# Designing a minibinder for a PIN domain-containing protein

The target is a PIN domain-containing protein from Desulfovibrionales.

Target sequence: MAQSKILVDTNIYLRFAQSIHPLLFRPFCPDEFTLYITHRFQKEYDRQPRLREKFCWVNKDMYSENRSQRINISRAQQKEAVLANGYISDYNLAQSLGVQEVDIDILAHALALDVPVVTDDRDMTQLANVFSIGVWNSLELMKTMLDCNHLSQKDLDAVVGYMEYMEDLPWRRYIQDYARMFPQSKYNV

Starting binder: MIREEVERIREAVGRSPETLERRFEELREALRRTEVSSELRAAVGRFLFEANRVLNRFPSNDPEDKRRRAIALAALLKEVWEEVRKEER

The predicted pose of the binder on its target:
């Protein structure tokens, strides 16, 4: 089976990778789903003192080495990603969606590579849908990983616990939605 | 205005890559300046990406590339034209 490549956005990486190592470049399930992040992540993280303080583990060698396993992209696909970036950016601006440049770049690469993205952001999901880019949210990713025994329920509880600790839950009812989808979680009543 | 630019591209499907590139940019600029529904804006954005992708994949002035571009562009134009017509209703 050919590897089924998936791009994660900045927030998915920050929420998952500390608890699940290695997160990237590690095939899971019979489909051999494999998570990647674009090279723009490091520049974005380095530019933001708030991210460096909040997620201080990111530059440890083990995580940096994991991110160095980048998705292969041809010269033709690079040109297509540049074009996609322009058209996605135009839509983002015209519709006042407020999606950040790093996330538009992720969508542009996903469009050029014909791969889905993982994001919990509503506006990024809307942009992806406009351009027919496949989208998973974090709960769907976790369900997929649990169902094929890539991760245990305890592993997923650790990811969600980290989100709680960092005050970085993707939306207000996230814990309730997680508990409903994962009956054996520690958050289920 | 969006209709006019889409029609200019339809008329140009057999032309050089340079002519097509110019027409695509004119449509992009028209989209930036025109108030349209979110549906038409989405359809035109997808069209522009896919149309430029066709240009990148068949880039020469050879008769075979011109033929392949024209066929692919004609198919893409059918999709965006449907949205243009809906907008004008």
């Amino acid at each position: 089976m050919a590897q089924s490549k998936i791009l994660v956005d900045t927030n998915i990486y920050l929420r998952f990778a500390q608890s699940i190592h290695p997160l990237l470049f590690r095939p899971f399930c019979p489909d051999e789903f494999t998570l990647y992040i674009t090279h723009r992540f490091q520049k974005e993280y380095d530019r933001q003192p708030r991210l460096r303080e909040k997620f201080c583990w990111v530059n440890k060698d083990m995580y940096s080495e994991n991110r160095s396993q980048r998705i292969n992209i041809s010269r033709a696909q690079q040109k297509e990603a540049v074009l996609a970036n322009g058209y996605i950016s135009d839509y983002n601006l015209a519709q006042s969606l407020g999606v950040q440049e790093v996330d538009i770049d992720i969508l542009a690469h996903a469009l050029a590579l014909d791969v889905p993205v993982v994001t919990d952001d509503r506006d990024m999901t809307q942009l992806a849908n406009v351009f027919s880019i496949g989208v998973w949210n974090s709960l769907e990713l976790m369900k997929t990983m649990l169902d094929c025994n890539h991760l245990s329920q305890k592993d997923l509880d650790a990811v969600v616990g980290y989100m709680e600790y960092m005050e970085d839950l993707p939306w207000r009812r996230y814990i309730q939605d997680y508990a409903r989808m994962f009956p054996q979680s520690k958050y289920n009543v | 205005m969006i209709r006019e630019e889409v029609e200019r591209i339809r008329e140009a499907v057999g032309r050089s890559p340079e002519t097509l590139e110019r027409r695509f940019e004119e449509l992009r600029e028209a989209l930036r300046r025109t108030e349209v529904s979110s549906e038409l804006r989405a359809a035109v954005g997808r069209f522009l990406f896919e149309a430029n992708r066709v240009l990148n994949r068949f880039p020469s002035n050879d008769p075979e590339d011109k033929r392949r571009r024209a066929i692919a562009l004609a198919a893409l134009l059918k999709e965006v034209w449907e949205e243009v017509r809906k907008e004008e209703r």

However plausible they look, all structures and binding effects here are computed, not measured.

## Candidate 1

Does Asn52Gln bring stronger predicted binding than the running best, here the starting binder?

No, predicted binding weakens sharply. In the binder's third helix, Asn52 rests against target Leu83 and hydrogen-bonds to target Tyr87. Glutamine keeps only the Leu83 contact, perhaps because its extra carbon misplaces the amide. Binder Arg53 also loses its hydrogen bond to the target's Leu111 backbone.

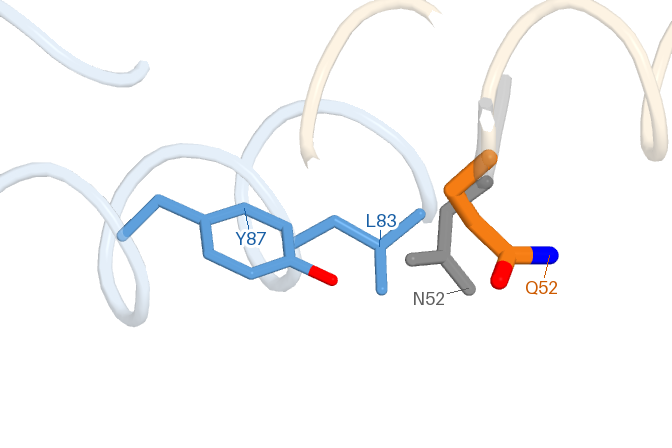
Asn52Gln beside target Leu83 and Tyr87, with the old side chain gray, the new one orange and target residues blue. Each close-up shows one of several predicted models, with close polar atoms joined by dashes; the discussion ignores those that don't recur across predictions.

## Candidate 2

True or false: the Arg28Lys variant is predicted to bind less tightly than the running best.

True, by a wide margin. From the binder's second helix, Arg28 engages three target residues: it hydrogen-bonds to the Gly86 backbone, lies against Tyr87 and forms a salt bridge with Asp90. The lysine variant cannot be placed reliably, so its contacts are unknown, but positive charge alone seems insufficient.

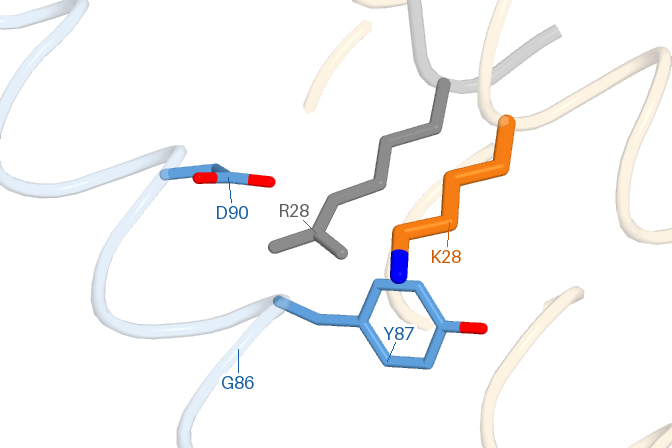
Arg28Lys with target Gly86, Tyr87 and Asp90.

## Candidate 3

Is Ala42Leu likely to make the binder stickier in the prediction?

No, it is likely unchanged. Ala42, in the third helix, only grazes target Tyr91 and Val130. Leucine presses against target Asp90 and Tyr91, and the binder shifts. Binder Arg28 loses all three contacts, while binder Glu21, Arg41 and Arg46 gain contacts with target Lys79, Asp90 and Tyr87, respectively. These may cancel out, and alanine stays.

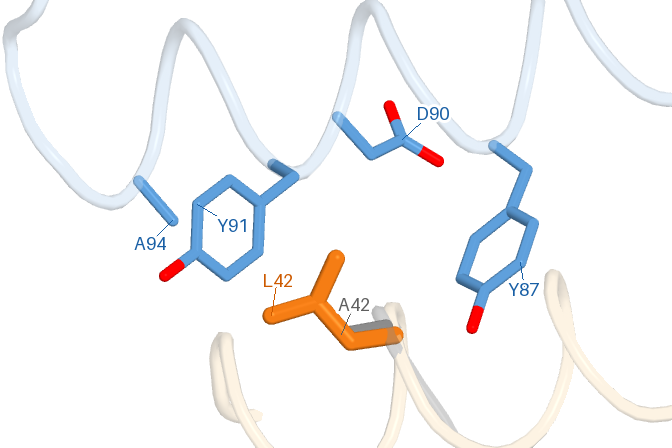
Ala42Leu with target Tyr87, Asp90, Tyr91 and Ala94, the old binder overlaid on the new pose.

## Candidate 4

Does Arg53Val weaken or strengthen the binder's modelled grip?

It weakens it greatly. Arg53, in the third helix, forms a salt bridge with target Glu80 and hydrogen-bonds to the target backbone at Leu111 and Ala112. Short, nonpolar valine still touches Glu80 but can make none of these bonds, which probably explains the loss.

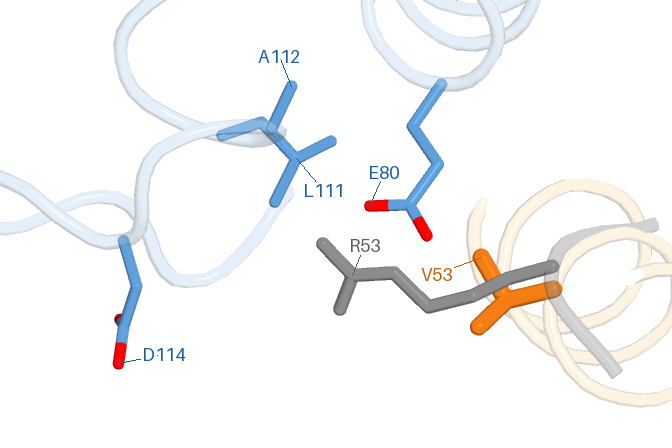
Arg53Val with target Glu80, Leu111, Ala112 and Asp114.

## Candidate 5

Is predicted binding diminished in the Ser38Asp variant?

Yes, it is diminished. Ser38, early in the third helix, brushes target Tyr91 and Gln95. Aspartate adds a hydrogen bond to Gln95, so the contacts do not explain the decline.

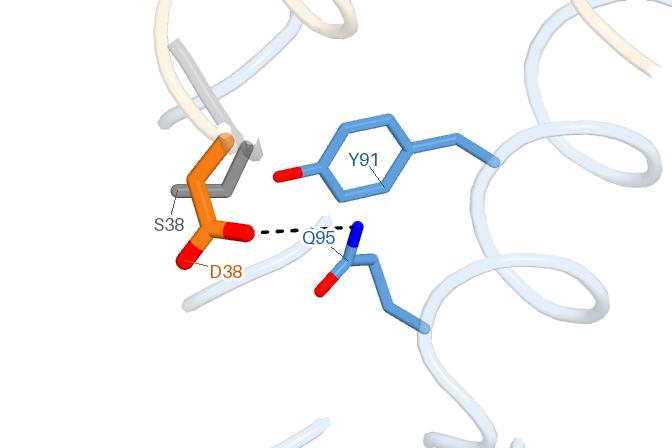
Ser38Asp with target Tyr91 and Gln95.

## Candidate 6

Does the Leu48Val variant gain or lose predicted affinity compared with the running best?

It loses a great deal. Leu48, in the third helix, lies against the ring of target Tyr87. The valine variant has no dependable modelled placement. Valine is shorter and branches next to the backbone, which may spoil the fit.

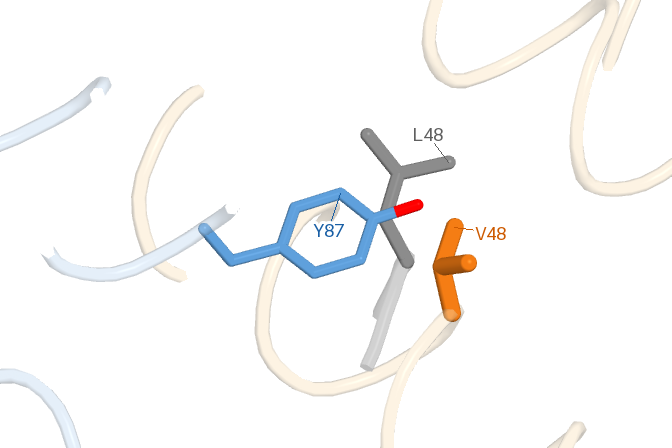
Leu48Val with target Tyr87.

## Candidate 7

Does Asn52Trp give stronger computed binding than the running best?

No, computed binding weakens. Like asparagine, tryptophan touches target Leu83 and hydrogen-bonds to target Tyr87, and it also packs against that tyrosine. However, binder Arg46 loses its packing against target Val130, hinting that the bulk disturbs the fit elsewhere.

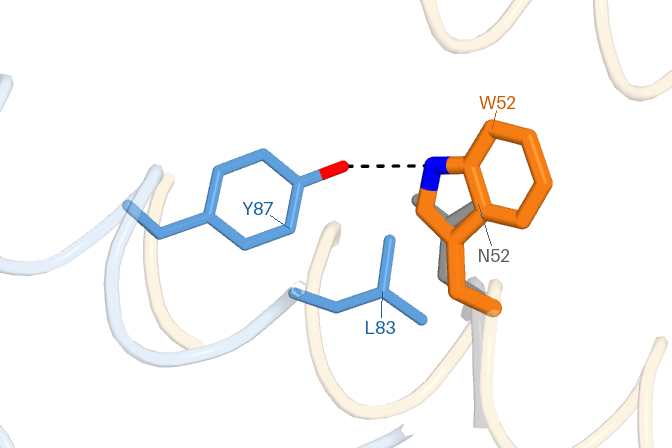
Asn52Trp with target Leu83 and Tyr87.

## Candidate 8

True or false: the model has Asn52Leu binding less tightly than the running best.

True, far less tightly. Leucine contacts target Leu83 and Tyr87, but its side chain cannot hydrogen-bond. Binder Arg28 and Arg53 also lose their bonds to the target backbone at Gly86 and Leu111. Both glutamine and leucine give up the Tyr87 hydrogen bond and suffer larger drops than tryptophan, suggesting that this bond matters.

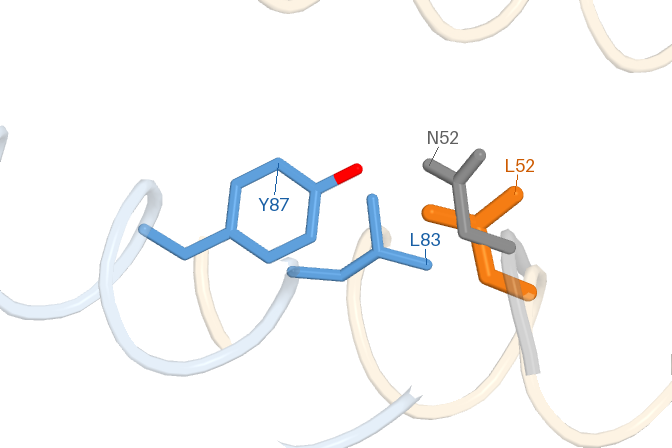
Asn52Leu with target Leu83 and Tyr87.

## Candidate 9

Is Leu48Ile expected to make the binder stickier?

No, it is expected to be much less sticky. Where leucine sits against target Tyr87, isoleucine leaves the binder's placement uncertain. It matches leucine in size but branches early like valine, so shape may matter more here than hydrophobicity alone.

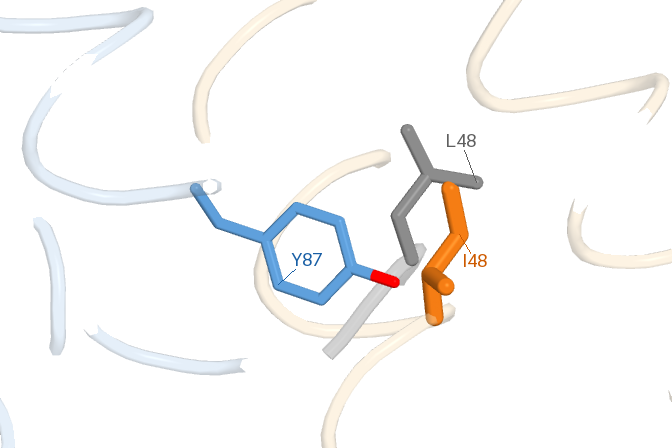
Leu48Ile with target Tyr87.

## Candidate 10

Would Arg28Tyr loosen or tighten the predicted grip?

It loosens it. Tyrosine keeps the contact with target Tyr87, but replaces the salt bridge to target Asp90 with a hydrogen bond and misses the target's Gly86 backbone. Binder Arg41 also slips off target Gln95. Together with the lysine result, this suggests that the site favors arginine's combination of charge, flat surface and multiple hydrogen-bond donors.

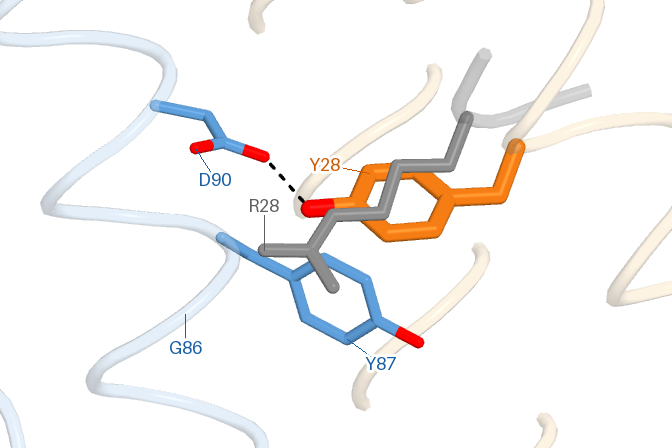
Arg28Tyr with target Gly86, Tyr87 and Asp90.

## Candidate 11

Is modelled binding diminished in the Gly45Asp variant?

No, it is enhanced, and this becomes the running best. Gly45, in the third helix, scarcely reaches target Tyr87 and Phe131. Aspartate packs against Phe131, and replacing flexible glycine may also steady the helix. These benefits apparently outweigh a negative charge near target Asp90 and the lost contact between binder Phe49 and target Glu80.

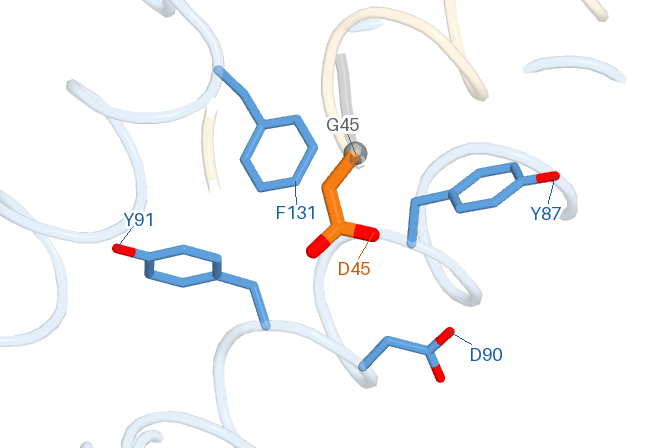
Gly45Asp with target Tyr87, Asp90, Tyr91 and Phe131.

## Candidate 12

Does Phe24Met gain or lose computed affinity relative to the running best?

It loses affinity in the prediction. Neither side chain at this second-helix position touches the target consistently, so interface contacts offer no explanation. Phenylalanine may support the binder's own fold.

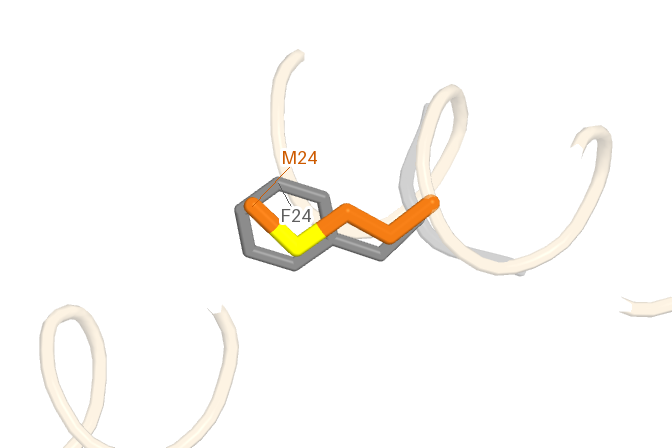
Phe24Met, with no target residue close enough to draw.

## Candidate 13

Does Asp45Ser bring about stronger predicted binding than the running best?

Yes, predicted binding strengthens, and serine is carried forward. Like aspartate, it packs against target Phe131, but it puts no negative charge beside target Asp90. Keeping the contact while relieving repulsion is the likely reason.

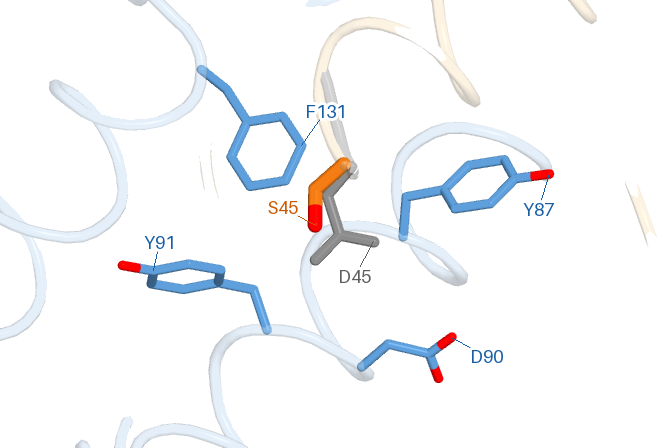
Asp45Ser with target Tyr87, Asp90, Tyr91 and Phe131.

## Candidate 14

True or false: with Ser45 in place, Asn52Gln is predicted to bind less tightly than the running best.

True, it is predicted to bind less tightly. Glutamine again keeps the contact with target Leu83 and loses the hydrogen bond to target Tyr87. The preference for asparagine thus holds in both backgrounds.

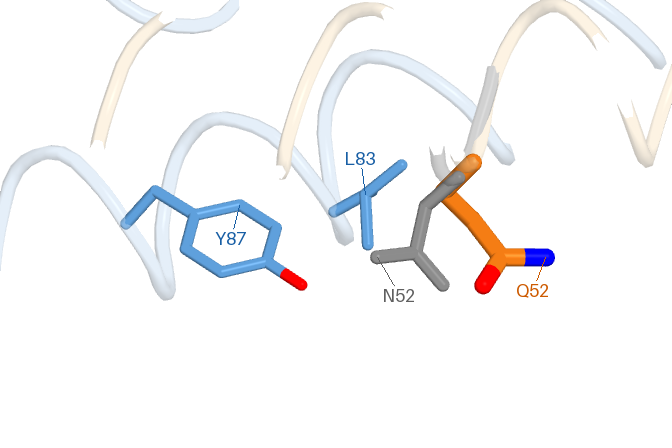
Asn52Gln with target Leu83 and Tyr87.

## Candidate 15

Is Ser38Ala likely to increase the binder's modelled stickiness?

No, it is likely unchanged. Both small side chains only skim target Tyr91 and Gln95, so the hydroxyl seems dispensable, although aspartate is disfavored here. Serine stays.

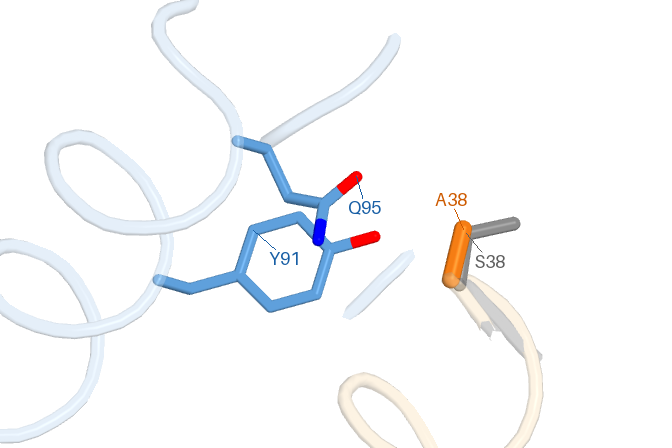
Ser38Ala with target Tyr91 and Gln95.

## Candidate 16

Does Arg46Met weaken or strengthen the computed grip?

Neither; it is essentially unchanged. Arg46, in the third helix, lies against target Val130 and Phe131 and hydrogen-bonds to the Val130 backbone. Methionine keeps only the Phe131 contact. Binder Phe49 regains target Glu80, while binder Ala42 loses its packing against target Tyr91. Covering Phe131 may be enough here, but arginine stays.

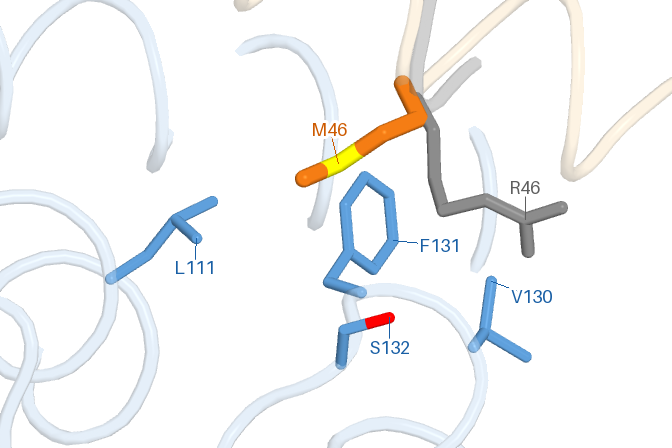
Arg46Met with target Leu111, Val130, Phe131 and Ser132.

## Candidate 17

Is predicted binding diminished by Arg32Asn?

Yes, it is diminished. Arg32, in the second helix, forms another salt bridge with target Asp90, which short, neutral asparagine hardly reaches. Binder Arg28 also loses its hydrogen bond to the target's Gly86 backbone, so the two arginines may work together.

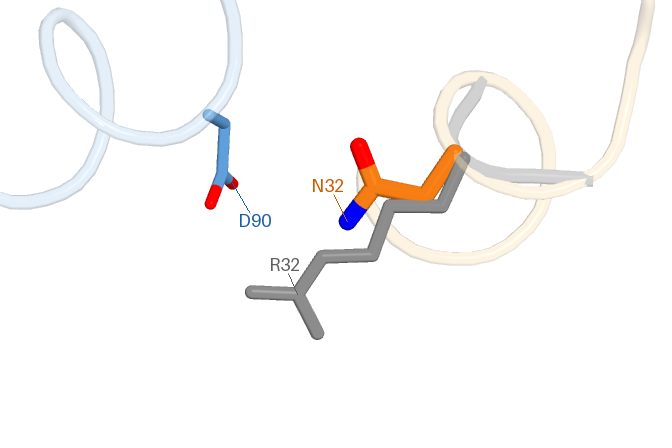
Arg32Asn with target Asp90.

## The resulting design

The overall best is candidate 13. It differs from the start only by Gly45Ser, reached through aspartate, and is predicted to bind far better, with a confidently modelled interface.

Final binder: MIREEVERIREAVGRSPETLERRFEELREALRRTEVSSELRAAVSRFLFEANRVLNRFPSNDPEDKRRRAIALAALLKEVWEEVRKEER

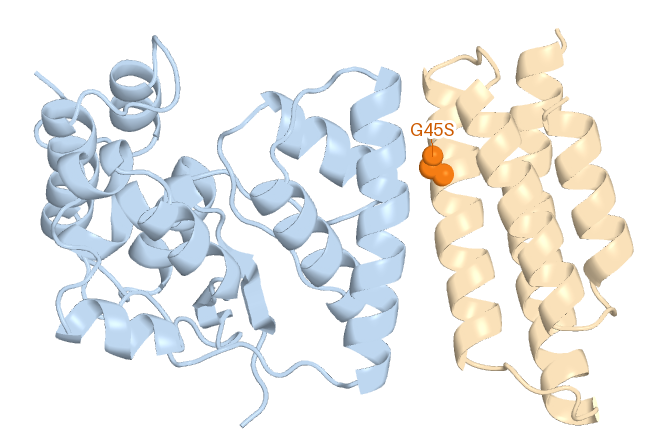
The whole final complex, with the target pale blue, the binder pale orange and the side chain that differs from the start as orange spheres.

## What this target wants

The predictions favor surrounding target Tyr87 with binder Arg28, Leu48, Phe49 and Asn52. Position 48 prefers leucine to valine or isoleucine, and position 52 prefers a compact hydrogen-bonding side chain.

They also favor arginines facing the target's acids: binder Arg28 and Arg32 at Asp90, and binder Arg53 at Glu80. Arg28 and Arg53 reach the target backbone too. Near target Phe131, small, neutral serine does best among the residues tried at binder position 45, while position 46 accepts arginine or methionine.

Three contributors remain untested. Binder Arg41 lies against target Tyr91, Ala94 and Gln95; binder Phe49 also touches target Leu83, Ala84 and Leu111; and binder Arg57 pairs with target Glu80.

The predictions argue against replacing binder arginines 28, 32 and 53, putting aspartate at binder position 38, leaving a negative charge beside target Asp90, or swapping binder Phe24 for methionine, even though it makes no steady target contact.